# A minibinder on the sheet edge of a redoxin domain

The binder covered an exposed β-strand, the loops around it and a neighbouring helix on its target, a redoxin domain-containing protein from Bradyrhizobium.

Target sequence: MLQNNDVFPALIFARVSGGEIHLPADLAGWFGVVLFHRGSWCPYCNAQLAAFARAADKFAAEGIKVVSVSVDDREKSEMLVEQHKLGFPVAYGANARAVSAVTGAFVNDDPVCLQATGFILNPEGRVVTAVYSTRAIGRLMPDDVLGFVRHLKSLVRK

Starting binder: MKKKLIKKIRKLIKRLKNGEVPKSIKVYDEDGNLILYLRSLPEEEYRKMFINILKEVIKEIKQ

Predicted starting complex, target first:
């Protein structure tokens, strides 16, 4: 499992909108939120992603970028983007076991998917918060991310 | 069964509200299986985040 101040592992994913997502590099210079979710079939994952989409203006104001990752194929991931108007990068087709091996994220066995997992990264790509779940629940939500990032920023300015 | 787990999570929420700042929190079900693992820099504000996550877990257990 990733520890506080660990550099987030280098991971490359296919991006729904085309091209690739490179973590943590694509988030460098920003606070980052990396969300692993169970897939488009999961109501809790839909609710979480929708909530992050609604927080887009507040996140931009605080210098926070979001990336989501699942094993879903491109078509299912495109439907999620359209349904919730996701403005942040969405990865598709992730290898759940390969991601688990380097991040410590839990994997569901049937269907094979990433369990709910959330990370907050600082602008250097280091982990400052990790939420590991073995199920659908227990996940980062936008207001908690905002509060924590604002707090961290206040500590730097002191 | 689920009452006992809810009671354990409520005690954990109370400890966080009372000012405890653990490096990490692990929650186990009655069979000893890990269900949640929370880690954060030990800044006071993370306690609010952890409390909110734990409250949502209780709501889901009750369903």
């Amino acid at each position: 499992m990733l520890q506080n101040n660990d550099v987030f592992p280098a991971l490359i994913f296919a991006r729904v909108s085309g091209g690739e997502i490179h973590l943590p590099a694509d988030l460098a210079g920003w606070f980052g939120v990396v969300l692993f979710h169970r897939g488009s079939w999961c109501p809790y994952c839909n609710a979480q992603l929708a909530a992050f989409a609604r927080a887009a203006d507040k996140f931009a104001a605080e210098g926070i970028k979001v990336v989501s990752v699942s094993v879903d194929d491109r078509e299912k991931s495109e439907m999620l983007v359209e349904q919730h108007k996701l403005g942040f990068p969405v990865a598709y087709g992730a290898n759940a076991r390969a991601v688990s091996a380097v991040t410590g994220a839990f994997v569901n066995d049937d269907p094979v998917c990433l369990q709910a997992t959330g990370f907050i990264l600082n602008p250097e790509g280091r982990v400052v918060t990790a939420v590991y779940s073995t199920r659908a629940i227990g996940r980062l939500m936008p207001d908690d991310v905002l509060g924590f990032v604002r707090h961290l920023k206040s500590l730097v300015r002191k | 069964m689920k009452k006992k787990l809810i009671k354990k999570i409520r005690k954990l929420i109370k400890r966080l509200k009372n000012g405890e700042v653990p490096k990490s929190i692990k929650v186990y079900d009655e069979d000893g299986n890990l269900i949640l693992y929370l880690r954060s820099l030990p800044e006071e504000e993370y306690r609010k985040m952890f409390i909110n996550i734990l409250k949502e877990v209780i709501k889901e257990i009750k369903q």

The binder's second strand paired with target residues V128 to T134, while its second helix ran from target F148, past G138, to Y44. All structures and effects on binding here were computed, not measured. Each mutant was made from the working design, the best binder up to that point.

## The paired strand and its exit

L38M changed a strand residue that rested on target V131. The predicted verdict was a gain, and the mutation entered the working design. Methionine touched the same valine, so the contacts did not explain the gain, although its flexible chain may have fitted better.

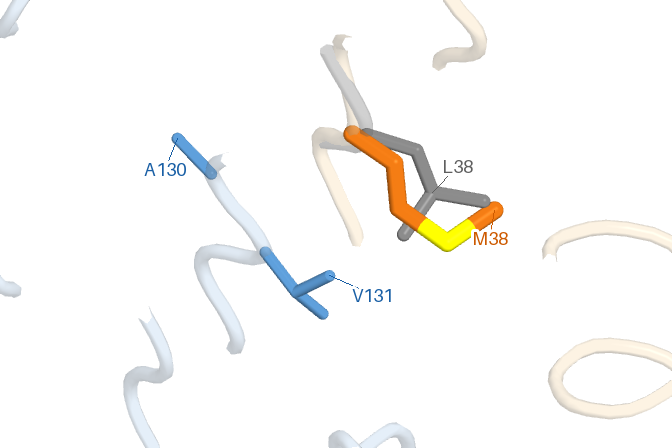
L38M beside target A130 and V131, with the old side chain gray, the new one orange and target residues blue. Here and below, any dashes link polar atoms that lie close in one sampled model; the description keeps to bonds found in a majority of the models.

L41P replaced a leucine just past the strand, which touched target N4 and shared a backbone hydrogen bond with V128. Set against the working design, its modelled binding was far inferior. Proline only grazed both residues, and binder S40 lost its bond to target V128 and its packing on T129. Proline has no amide hydrogen to donate, which probably frayed the pairing.

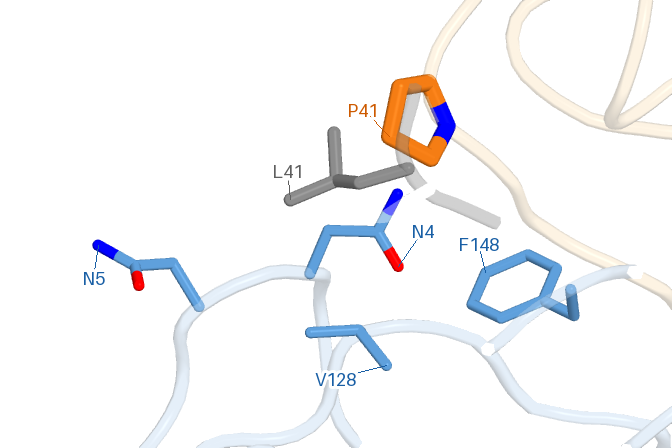
L41P near target N4, V128 and F148.

R39Q+L41P+E45Q combined that proline with mutations of an arginine bonded to target Q3 and A130 and a helix glutamate lying against target H151. Carrying these, the binder was predicted to bind worse than the working design. Binder Q39 kept both bonds and added one to target T129, Q45 also reached target G147, and P41 again lacked the V128 bond. The added contacts may have partly offset the proline.

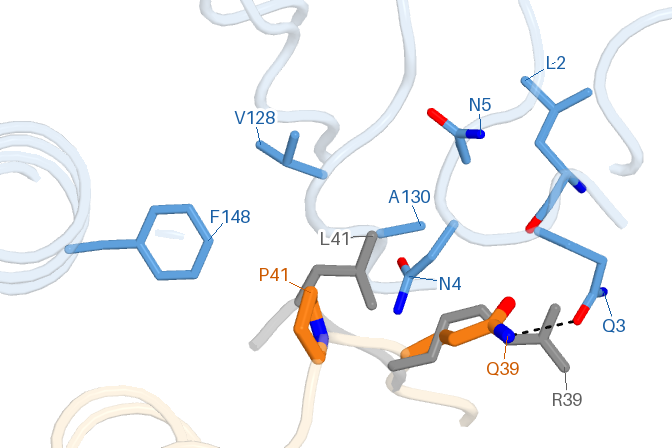
R39Q and L41P near target Q3, N4, V128 and A130.

## The helix face and adjoining strand

I53E altered a helix residue seated on target G138 and R139. Predicted affinity was greatly diminished, and the binder could not be placed reliably. Despite the nearby arginine, the site probably shielded the carboxylate from water at too high a cost.

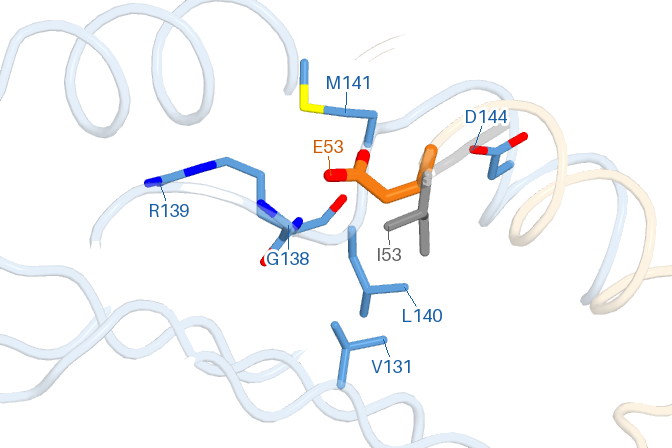
I53E, laid onto the earlier design's pose, near target G138, R139 and D144.

R39Q+V57A+E60Q changed the strand arginine bonded to target Q3 and A130, and two helix residues touching target I137, the second also touching Y44. With these, the binder was expected to bind less tightly. Binder Q60 gained hydrogen bonds and A57 still met target I137, but Q39 lost its pairing with target A130 and I53 left target R139. Looser strand pairing or helix packing may have been responsible, though no mutation was isolated.

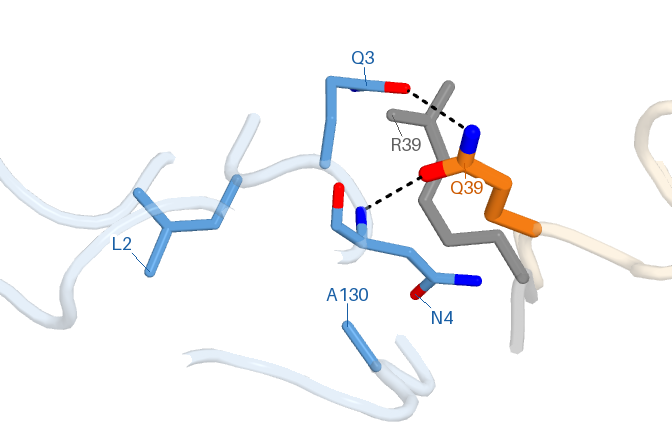
R39Q beside target Q3, N4 and A130.

## The flanking loops and central patch

L34F+S40A+E45S replaced a loop leucine on target F106, a strand serine bonded to target V128 and T129, and the glutamate on target H151. The computed verdict was a large loss, with no dependable binding geometry. Removing the serine hydroxyl was one plausible cause among the three changes.

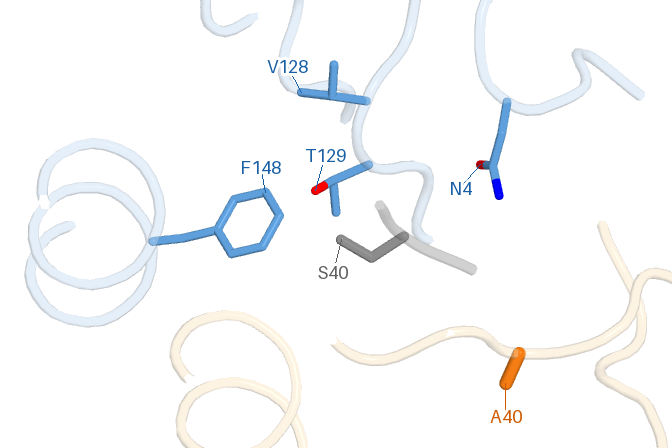
S40A, laid onto the earlier design's pose, near target V128 and T129.

P42I changed a loop proline nestled against target F148, H151 and L152. Its predicted binding proved far inferior to the working design's. Isoleucine kept those partners and added L155, so lost contacts were not the explanation. The proline ring may have held the turn between strand and helix in shape.

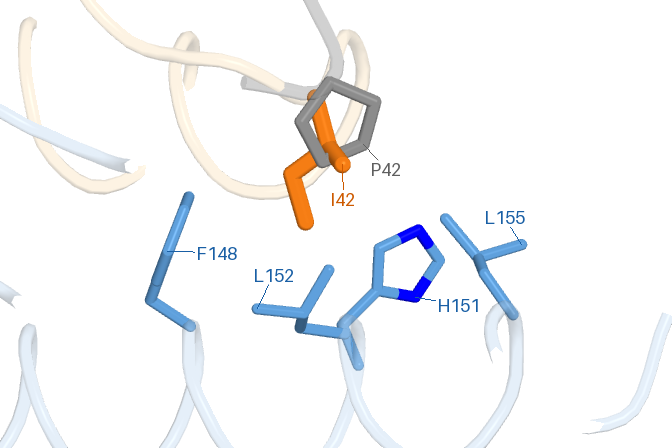
P42I against target F148, H151, L152 and L155.

I35H+M49R+I53Y replaced a strand residue touching target T134 and R135, a helix methionine on target T129, D144 and F148, and the isoleucine over target G138. Carrying them, the binder was modelled as binding much worse, and no convincing complex emerged. Bulkier, more polar groups probably suited these close-packed positions poorly.

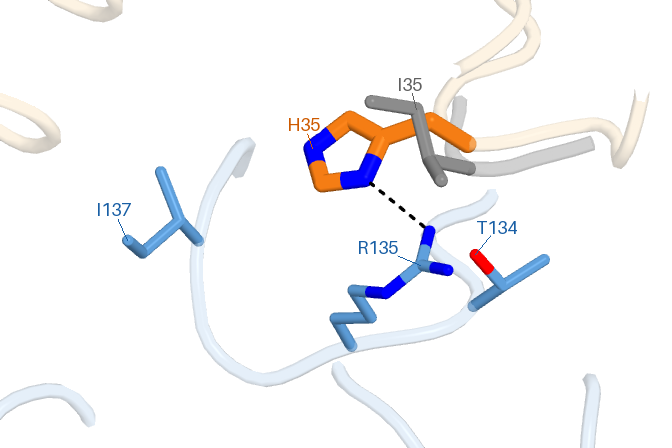
I35H beside target T134, R135 and I137.

L41T+I53D+E60I altered the binder's contacts with target V128, G138 and Y44, respectively. Predicted affinity fell steeply, and the binder's position became uncertain. Aspartate at 53 was a likely contributor, given the effect of glutamate alone there.

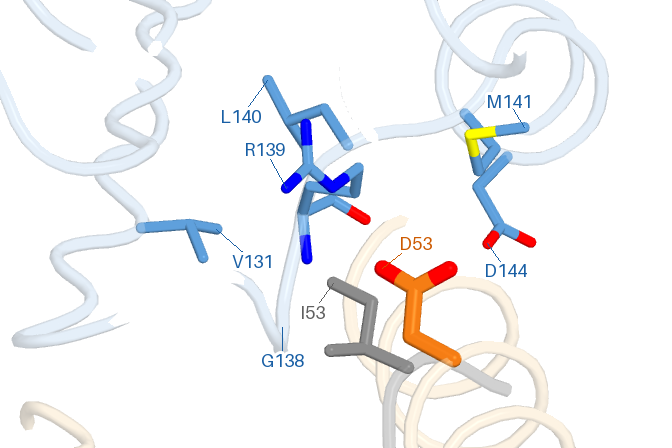
I53D, laid onto the earlier design's pose, near target G138, R139 and D144.

L34V+P42E+M49L changed the leucine on target F106, the proline on the target helix and the methionine spanning target T129, D144 and F148. With these, the binder was expected to bind far less tightly. Binder V34 lost target F106, E42 found no lasting partner, and L49 exchanged target F148 for L140. Together they probably gave up too much packing on the two phenylalanines.

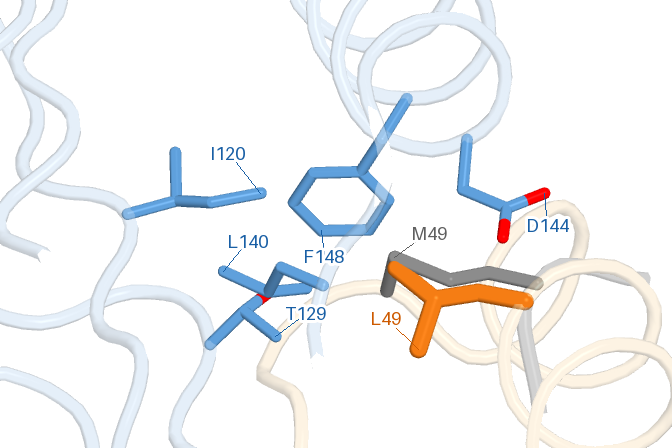
M49L among target T129, L140, D144 and F148.

## The C-terminal part of the helix

I61V shortened a helix residue with no consistent target contact. The predicted verdict was neutral, and the working design kept isoleucine. Valine merely brushed target I137, suggesting a peripheral position.

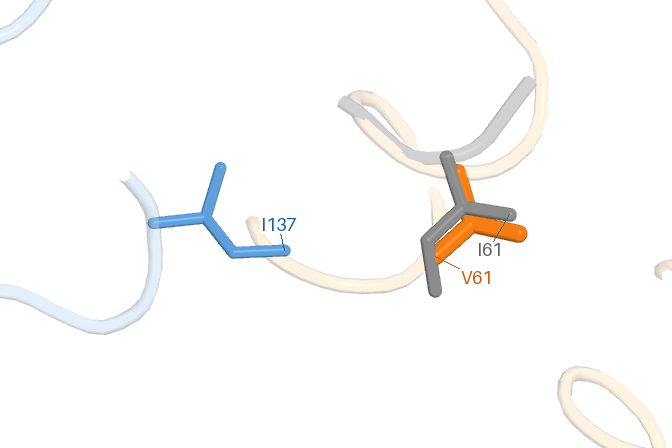
I61V near target I137.

N52L+I53A+Q63M replaced an asparagine hydrogen-bonded to target D144, the isoleucine on target G138 and R139, and a terminal residue grazing target Y44. Against the working design, modelled binding was greatly inferior, with no trustworthy placement. Leucine's side chain cannot hydrogen-bond and alanine may have left a cavity, so either could have contributed.

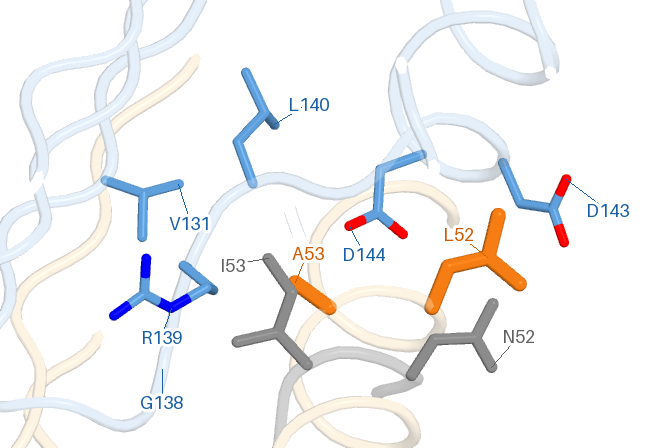
I53A and N52L near target G138, R139 and D144.

## Side chains along the strand

M38I+R39H+I53D changed the strand residues on target V131 and Q3, along with the isoleucine over target G138. Carrying this set, the binder was predicted to bind far worse, and its contacts could not be assigned. The acid at 53 was again a suspect, leaving the strand mutations' own effects unknown.

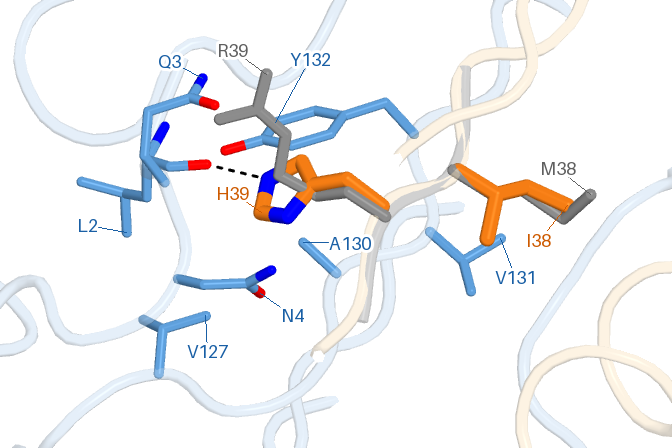
R39H and M38I near target Q3, A130 and V131.

L41I revisited the leucine that touched target N4 and paired with V128. Predicted affinity was retained at about the same level, and the mutation was not adopted. Isoleucine preserved the backbone bond and added packing on target V128 and L152. Taken with the proline result, this suggested that the backbone mattered more here than extra packing.

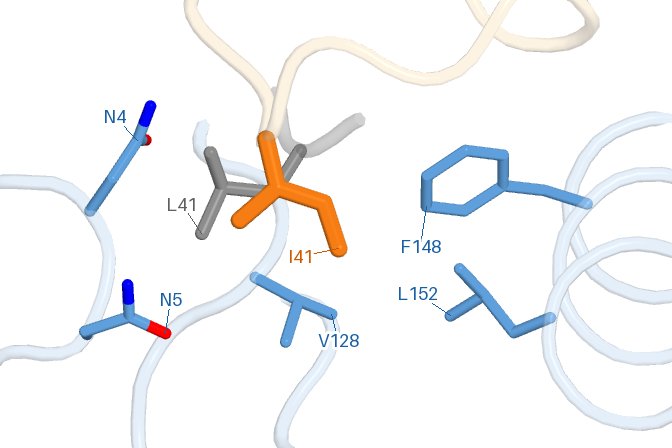
L41I near target N4, V128 and L152.

L36I changed a strand leucine lying on target G138. With it, the binder was expected to bind about as tightly, so leucine stayed. Isoleucine reached target V131 as well as G138, and either isomer apparently filled the space adequately.

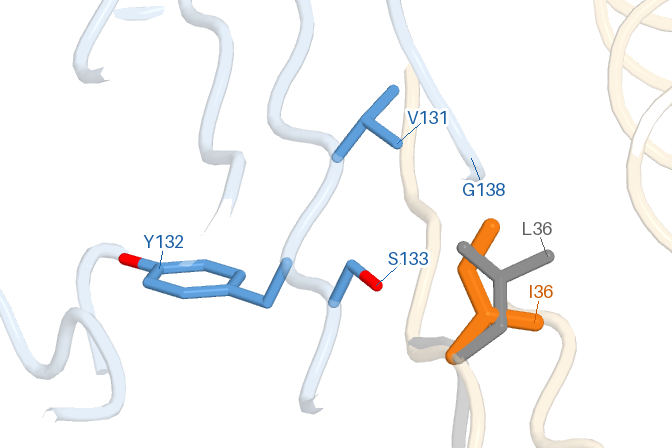
L36I beside target V131, S133 and G138.

I35L+Y37F+E60Q altered the strand isoleucine on target T134 and R135, the strand tyrosine on target M1 and Y132, and the helix glutamate on target Y44 and I137. The computed verdict was a gain, and all three were carried forward. Those contacts persisted, while binder L35 also reached target I137 and binder L34 settled against target T134. Closer loop packing, or a lower cost of shedding water without the hydroxyl and the charge, may have helped, but no single mutation could be credited.

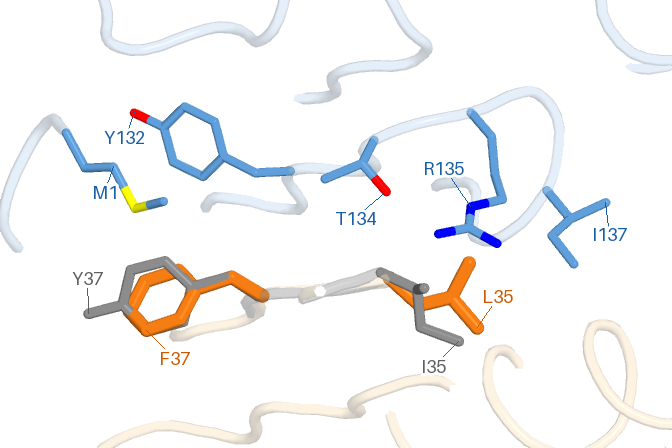
I35L and Y37F near target M1, Y132, R135 and I137.

## The whole interface

The best design carried I35L+Y37F+M38 in its strand, the methionine coming from L38M, and E60Q in its helix. It was predicted to bind far better than the starting binder.

Final binder: MKKKLIKKIRKLIKRLKNGEVPKSIKVYDEDGNLLLFMRSLPEEEYRKMFINILKEVIKQIKQ

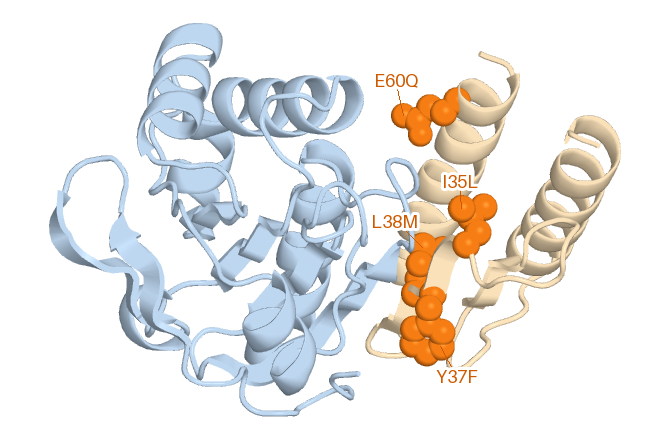
The final complex, with the target pale blue, the binder pale orange and side chains that differ from the start as orange spheres.

The predictions favored a binder backbone paired with target T134, Y132, A130 and V128, through binder positions 35, 37, 39 and 41. Nonpolar side chains suited this stretch: leucine at 35, phenylalanine at 37, methionine at 38, and leucine or isoleucine at 36 and 41. Beyond the strand, single mutations supported proline at 42 against the target helix and isoleucine at 53 over target G138.

Evidence from combined mutations, and therefore less certain, favored binder L34 and M49 on target F106 and F148, and hydrogen-bonding side chains at binder S40 and N52. Neutral glutamine at 60 appeared in both a predicted gain and a predicted loss, so its own value remained open. The predictions argued most clearly against proline at 41, replacing the proline at 42, and an acid at 53, where every mutant that gave up isoleucine fared far worse.